# A Nanobody Against Ribosomal Protein bL9

The surface covered by this nanobody lay across two helices of the target, the bacterial large ribosomal subunit protein bL9, and extended onto adjoining loops and a strand. It mixed nonpolar side chains with charged ones and exposed backbone groups. In the starting design, the binding loops CDR2 and CDR3 made the main contacts.

Target sequence: MKVVLLENVKKLGKVGDVVNVSDGYAANFLFPRKLAQVATPDILKRVEQIKVNKAKSEKEEMNKLTELSRSIKDEKIVISAKAKGEKLFGSIDAGAIAKEIKNQLGIEIGRENIKLESPIKEIGEKKINIEFLKNIKTNIIVEVREEK

Starting nanobody: QVQLVESGGGPVEAGGSLRLSCAASGRIDSKNIFAWFRQAPGKEREFLSVLHYPVGYASIADSVKGRFTMSRDPAKITVYLQMNGLKPEDTAVYYCAARAPSAGRFIARPDSYADWGQGTQVTVSS

Structure prediction before any mutation:
Amino acid sequence: MKVVLLENVKKLGKVGDVVNVSDGYAANFLFPRKLAQVATPDILKRVEQIKVNKAKSEKEEMNKLTELSRSIKDEKIVISAKAKGEKLFGSIDAGAIAKEIKNQLGIEIGRENIKLESPIKEIGEKKINIEFLKNIKTNIIVEVREEK
Amino acid sequence: QVQLVESGGGPVEAGGSLRLSCAASGRIDSKNIFAWFRQAPGKEREFLSVLHYPVGYASIADSVKGRFTMSRDPAKITVYLQMNGLKPEDTAVYYCAARAPSAGRFIARPDSYADWGQGTQVTVSS
Repeated sequence: MKVVLLENVKKLGKVGDVVNVSDGYAANFLFPRKLAQVATPDILKRVEQIKVNKAKSEKEEMNKLTELSRSIKDEKIVISAKAKGEKLFGSIDAGAIAKEIKNQLGIEIGRENIKLESPIKEIGEKKINIEFLKNIKTNIIVEVREEK
Repeated sequence: QVQLVESGGGPVEAGGSLRLSCAASGRIDSKNIFAWFRQAPGKEREFLSVLHYPVGYASIADSVKGRFTMSRDPAKITVYLQMNGLKPEDTAVYYCAARAPSAGRFIARPDSYADWGQGTQVTVSS
């Protein structure tokens, strides 16, 4: 019989999956434990609609990220840091850059999205690569100024 | 310079919803940033949300995340603030603002914005 999983079930599938199982396995194991329910025509239609809606939502998000990546290309943020000459006393890491992108541009971004080979240790401008997703990349300019 | 006119404020019961509008006119740059602020009696202006108008990308302050959303009409130069689950503490004058392009300014600070509307009153009764 076809059943829809209500929970992740080892070697069978994940929550929301529609699978074929023996009548005995469903009746004696899955149903008593509330791990699945019968995949009626109405339930199958609902599951398909949920999948369609999820795919549409993901495509819309990817389109927005692609447009955002184009619109912010070469945008500049300014970070002030204590320095002696051209060298910072500390350094500026991906987390600090992500925080300033949020604070100065209003863009929600994590440190994992900032592609920084090594922390910034010098005054000046540096082009910083940003990957929103594997295929959605851009860059910003980070200008490091000496803190007065 | 951008001219901003807010509308959609008014009285509302607690738990209710309102949608504020901000119509923009004048010189609009393709990379314009719009924000919503509010000011309760006796308090400083509070940042609520910001939107990158050309793309419709918005972010919301943590204090109202989950209840408020910011959006725009791409056919009209108009931004919106949708407010759900309103509480008496949301009573304030709500302002729309536009930021001139400049590096190093924080989006949550009022002094980063050159153009302001006159505000629209939201009054949430218990």

Binding was never measured, and all structures and effects described here came from a structure prediction model. Residues are numbered sequentially along each chain, without an antibody numbering scheme. Each mutant was made from the running best, at first the starting design, and compared with it.

## Along the target's 103–108 segment

When S59E, R105Y and I107D were introduced together, predicted binding declined sharply. In the binder's CDR2, Ser59 had hydrogen-bonded to the backbone of target Gly106 and rested against Glu108. In CDR3, Arg105 had grazed target Asn103 and Gln104. Binder Ile107 had shared a backbone hydrogen bond with target Asn103 while lying against Gln104, Leu105 and Gly106. The mutant could not be placed reliably on the target. An acid beside Glu108 or a charge against Leu105 might have been responsible, but the effects could not be separated.

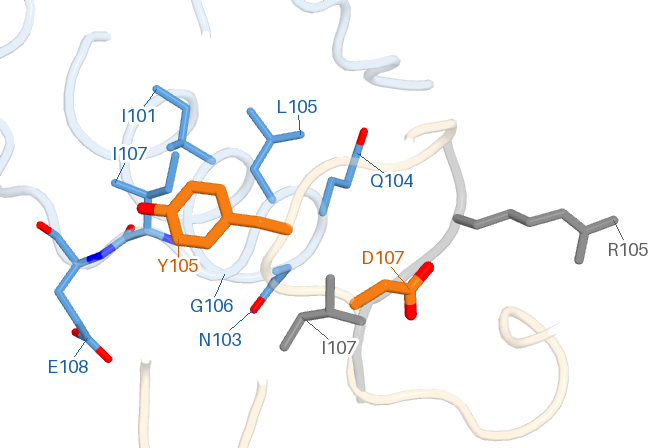
I107D and R105Y, laid onto the earlier design's pose near target Asn103 to Glu108, with old side chains gray, new ones orange and target residues blue. Throughout, dashed lines are the polar contacts of just the one model drawn; the text goes by what most predictions agree on, which may be fewer bonds.

What Y57F did to predicted binding was weaken it greatly. Binder Tyr57, in CDR2, had lain against target Leu68 and Ile107 and hydrogen-bonded to the backbone of Glu108. With phenylalanine, the model found no convincing complex. Since only the hydroxyl had been removed, its hydrogen bond was probably an important anchor.

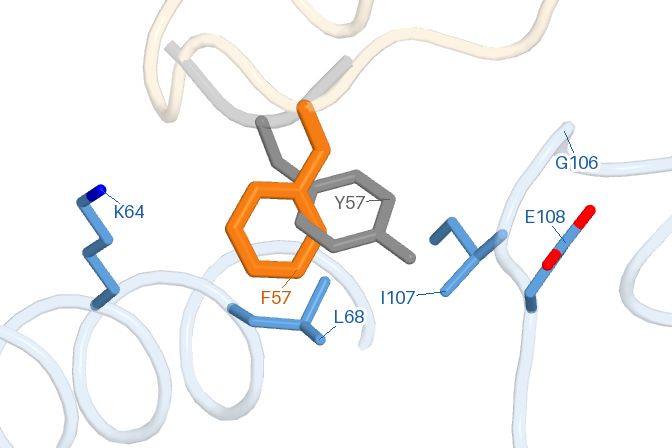
Y57F with target Leu68, Ile107 and Glu108.

## CDR3 and its neighbors at the interface

The note on A103E was that computed binding went down. Binder Ala103 had sat against Lys76 on the target's strand. Glutamate might have paired with that lysine, but it only brushed Lys76 and Val78, and binder Val55 lost contact with target Leu68. The longer, charged side chain apparently fitted less well than a methyl group.

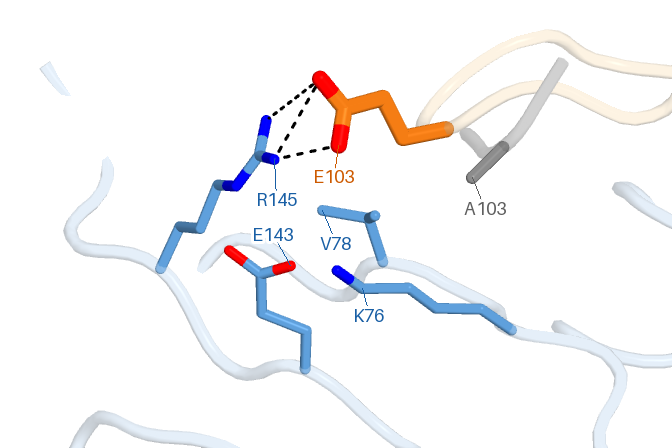
A103E with target Lys76 and Val78.

In the F106R mutant, predicted recognition of the target was better. Binder Phe106 had leaned on target Gln104, whereas arginine formed a salt bridge with Glu100 on the same helix. A long, positive side chain seemed better suited to this polar surface than an aromatic ring. This mutant became the running best.

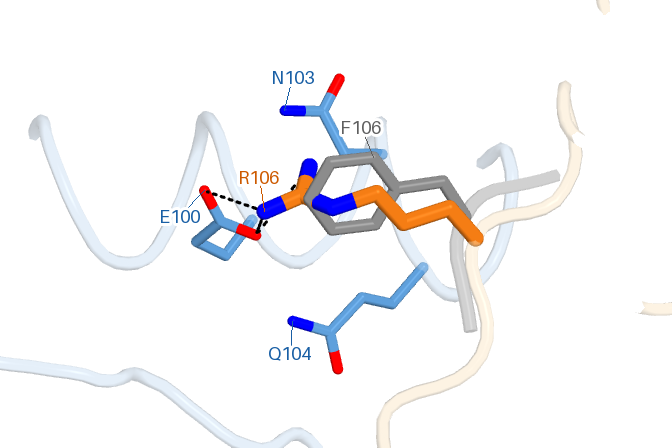
F106R with target Glu100, Asn103 and Gln104.

When Y57I, R106P and I107V entered the running best, modelled binding fell steeply. Binder Ile57 touched target Leu68 but lacked the tyrosine's contacts with Ile107 and Glu108. Binder Pro106 rested on target Asn103, giving up the Glu100 salt bridge, while Val107 kept the backbone bond to Asn103. Elsewhere, binder Pro54 met target Ser71, and binder His52 lost its hydrogen bond to the backbone of target Leu105. The combined loss of polar anchors was a plausible cause.

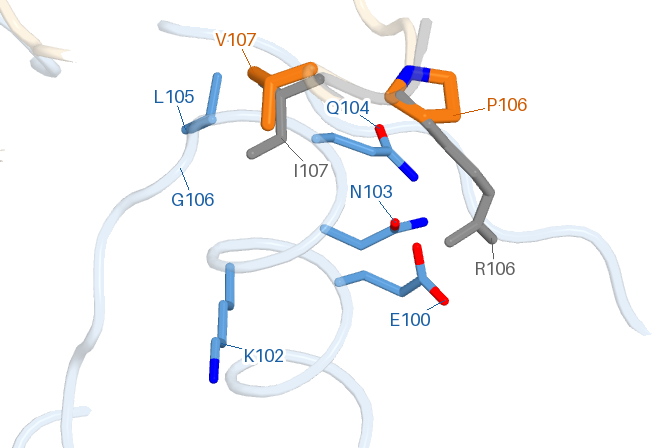
I107V and R106P with target Glu100 and Asn103 to Gly106.

The effect of I107Q was to weaken predicted binding severely. Binder Ile107 had lain against target Asn103, Leu105 and Gly106, and glutamine left the complex without a dependable arrangement. Glutamine could in principle make the same backbone bond, so the likelier problem was a polar amide where a nonpolar side chain had fitted.

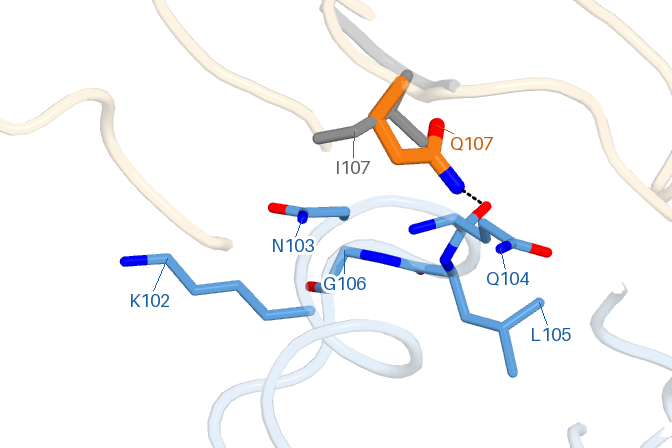
I107Q with target Asn103, Leu105 and Gly106.

With P101Y, R105H and I107R, computed binding went far down. Binder Pro101 had only skimmed target Glu75, and Arg105 was similarly loose beside Asn103 and Gln104, but Ile107 had been closely engaged. No trustworthy placement emerged. Arginine at binder position 107 may have failed as glutamine did, although the other substitutions could have contributed.

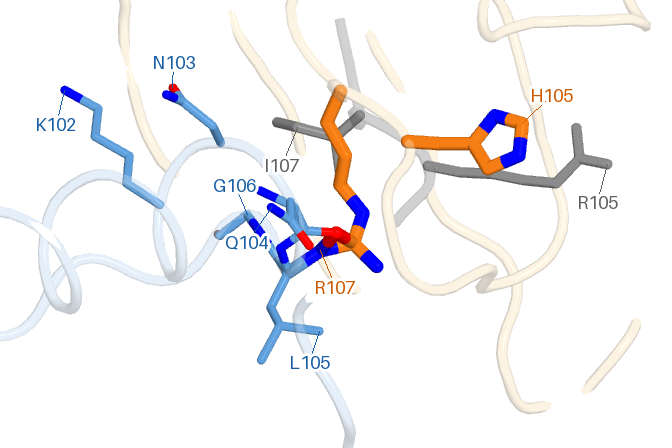
I107R and R105H with target Lys102 to Gly106.

## CDR2 on the Leu68 helix

In the mutant carrying V55T, Y57N and R106F, predicted recognition was much poorer. Binder Val55 had rested on target Glu67 and Leu68, Tyr57 had spanned Leu68, Ile107 and Glu108, and Arg106 had paired with Glu100. The model could no longer settle on a binding position. Losing the tyrosine and the salt bridge offered a reasonable explanation, and left the effect of threonine unknown.

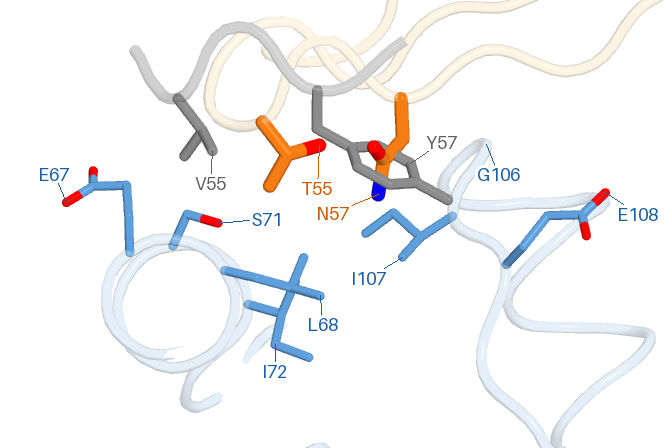
Y57N and V55T with target Glu67, Leu68, Ile107 and Glu108.

When V55S was introduced, predicted binding improved. Binder Ser55 touched target Glu67 and Leu68 just as valine had, and in CDR3, Pro101 came into firmer contact with target Glu75. A small polar group may have been more comfortable beside Glu67, though the local contacts did not explain the gain. V55S joined F106R in the running best.

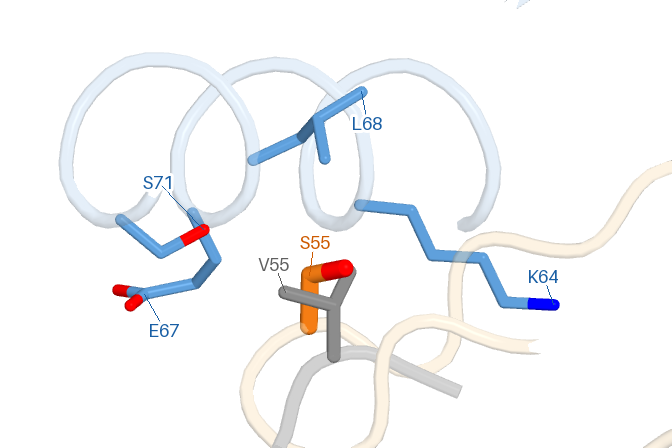
V55S with target Lys64, Glu67, Leu68 and Ser71.

## The two loops around Leu105

What I107V did to modelled binding was weaken it. Binder Val107 retained isoleucine's backbone bond to target Asn103 and its contacts with Leu105 and Gly106. However, binder His52 exchanged its hydrogen bond to the target's Leu105 backbone for one to Ser71. Binder Lys65 gained a salt bridge with target Glu108, and binder Arg106 touched target Asn103. The shorter side chain may have let the interface shift, and the new contacts evidently did not compensate.

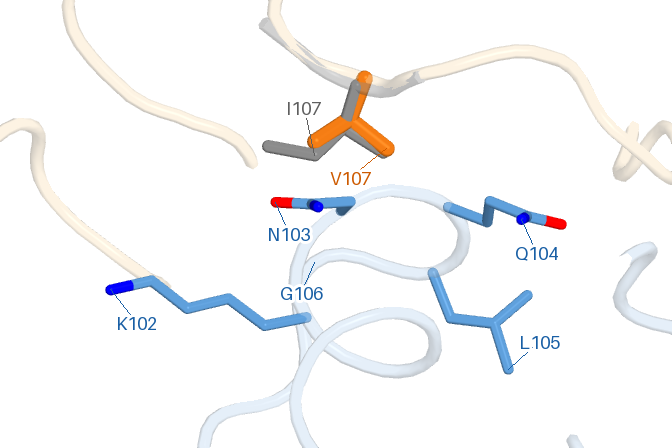
I107V with target Asn103, Leu105 and Gly106.

For Y57I alone, computed binding dropped a long way. Binder Tyr57 had by now covered target Leu65, Leu68 and Ile107 while bonding to the Glu108 backbone; isoleucine reached only Lys64 and Leu68. Binder His52 again switched from target Leu105 to Ser71, and binder Ser59 lost its bond to target Gly106. This suggested that the tyrosine helped hold all of CDR2 against the target's backbone.

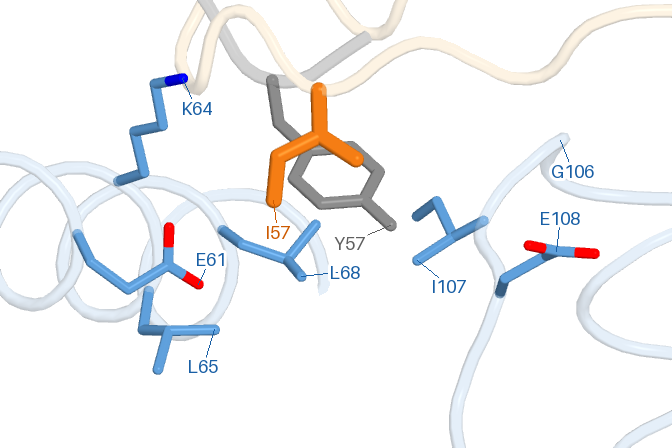
Y57I with target Lys64, Leu65, Leu68, Ile107 and Glu108.

In the mutant with P54A, P101L and R105K, predicted recognition was better. Binder Leu101 kept proline's contact with target Glu75 and also reached Leu105. Ala54 lightly touched target Glu67 and Ser71, where proline had made no steady contact, and Lys105 stayed as peripheral as arginine had been. Elsewhere, Lys31 in the binder's CDR1 formed a salt bridge with target Glu75, binder Val50 met target Gly106, and binder Ile107 regained target Gln104. Binder Arg99 lost its hydrogen bond to the Gln104 backbone. Added nonpolar contact from leucine was an attractive explanation, but no substitution was tested alone. All three were carried into the running best.

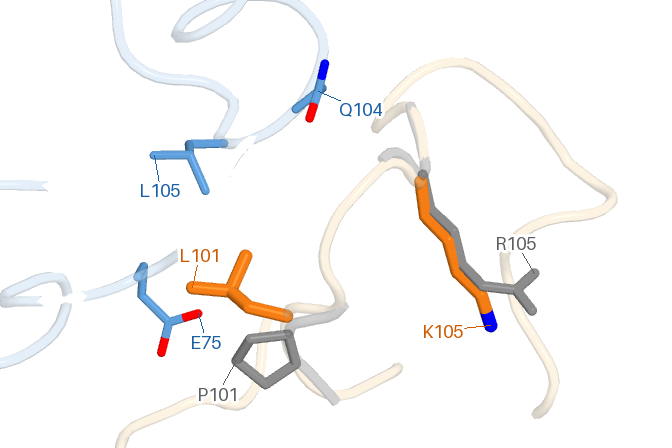
P101L and R105K with target Glu75, Gln104 and Leu105.

When S55E, G56E and G104M were introduced, predicted binding declined heavily. Binder Ser55 had touched target Glu67 and Leu68, Gly56 had grazed target Lys64, and the backbone of Gly104 had hydrogen-bonded to target Gln104. The mutant had no reliable docked position. Repulsion from Glu67, crowding and the loss of glycine flexibility were all possible causes.

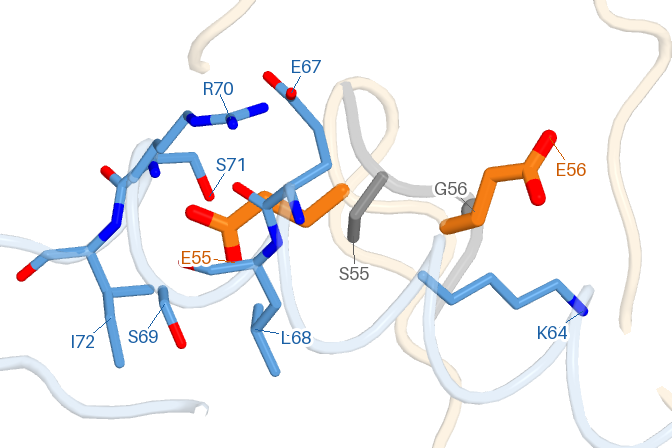
S55E and G56E, laid onto the earlier design's pose near target Lys64, Glu67 and Leu68.

What I107V did to predicted binding in this newer running best was leave it about as it was. Binder Val107 kept the backbone bond to target Asn103 and the Leu105 contact, and touched Gly106 in place of Gln104. This time binder His52 kept its bond to target Leu105. The cost of valine therefore seemed to depend on the surrounding residues. Isoleucine was retained.

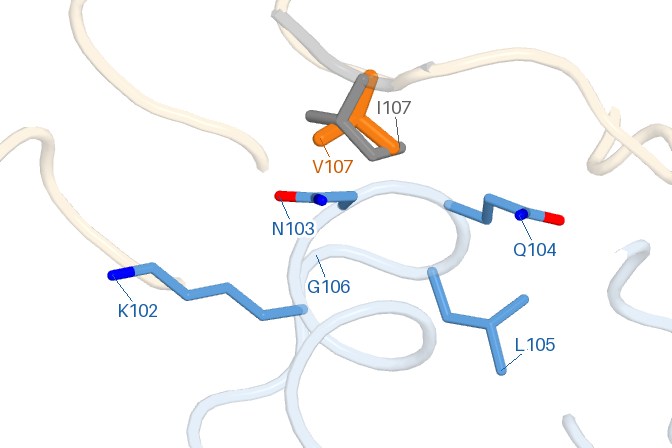
I107V with target Asn103 to Gly106.

## The edges and center of the interface

The note on Y53W was that computed binding stayed put. Neither aromatic residue at this CDR2 position made steady contact with the target, so the larger ring presumably had nothing to engage. Binder Ile107 lost its contact with target Gln104 at no evident cost. The substitution was not kept.

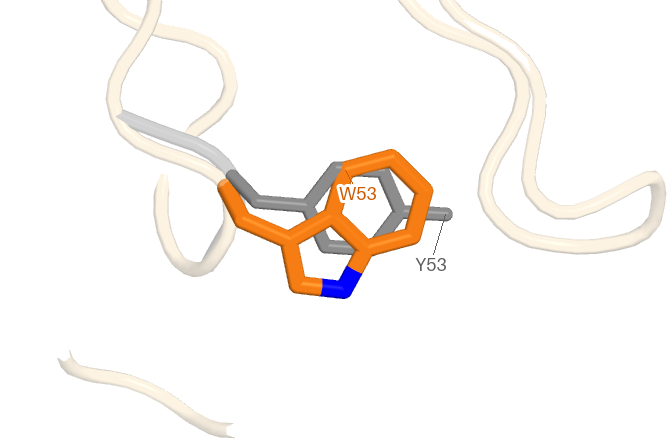
Y53W, with no target residue close enough to be drawn.

In the Y57L mutant, predicted recognition was poorer. Binder Leu57 touched target Lys64 and Leu68 but lost the tyrosine's contacts with Leu65 and Ile107 and its bond to Glu108. Binder Ser59 moved its hydrogen bond from the target's Gly106 backbone to Glu108. The loss was milder than with isoleucine or phenylalanine, though each was tested in a different background. Together they suggested that a nonpolar side chain alone was not enough.

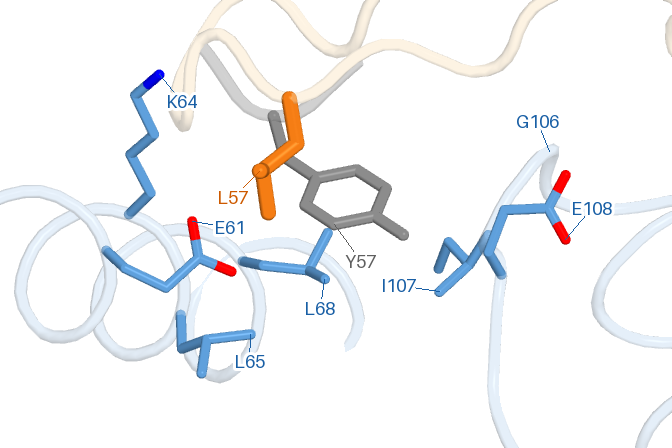
Y57L with target Lys64, Leu65, Leu68, Ile107 and Glu108.

When S102R was introduced, modelled binding held steady. Neither serine nor arginine at this CDR3 position had a lasting target contact, and binder Ile107 again lost touch with target Gln104. Unlike binder Arg106, this arginine found no acidic partner on the target, which probably explained why it added nothing. The running best was unchanged.

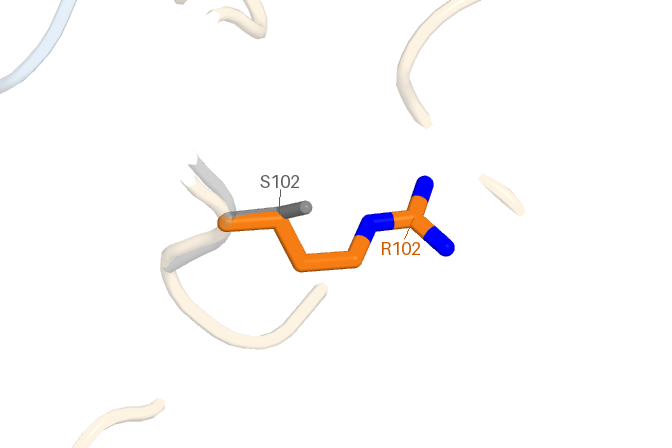
S102R, with no target residue close enough to be drawn.

## The interface as a whole

The best design overall carried P54A, V55S, P101L, R105K and F106R. Its predicted binding was far better than that of the starting nanobody, and its interface was modelled with confidence.

Final nanobody: QVQLVESGGGPVEAGGSLRLSCAASGRIDSKNIFAWFRQAPGKEREFLSVLHYASGYASIADSVKGRFTMSRDPAKITVYLQMNGLKPEDTAVYYCAARALSAGKRIARPDSYADWGQGTQVTVSS

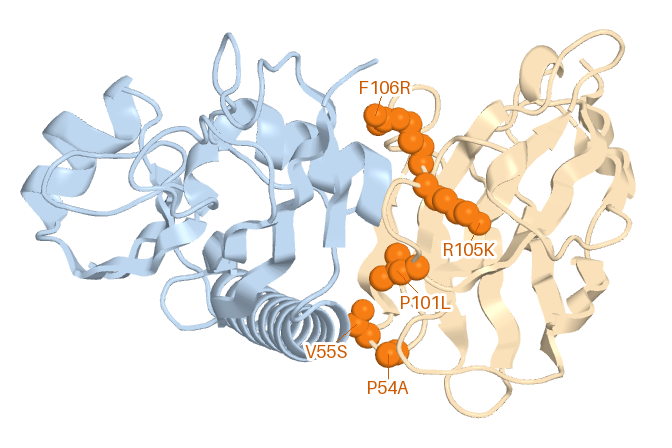
The whole final complex, with the target pale blue, the binder pale orange and side chains that differ from the start as orange spheres.

The predictions favored a binder that hydrogen-bonded along the target's backbone from Asn103 to Glu108 while covering the nearby nonpolar side chains. Binder Tyr57 did both, with its ring against target Leu65, Leu68 and Ile107 and its hydroxyl at Glu108. Binder His52 and Ser59 supported it by bonding to target Leu105 and Gly106. Binder position 107 called for a nonpolar side chain against target Leu105, with isoleucine the safer choice and valine tolerated in one background.

Around this center, the predictions favored arginine at binder position 106 to pair with target Glu100, serine over valine at 55, and alanine over glutamate at 103. Leucine at 101 and the salt bridge from binder Lys31 to target Glu75 belonged to the best design, although their separate contributions were unresolved. Larger side chains at binder positions 53 and 102 offered no predicted benefit. The changes to avoid were replacing Tyr57, putting a polar or charged residue at binder position 107 and, less certainly, crowding acidic side chains against target Glu67 or Glu108.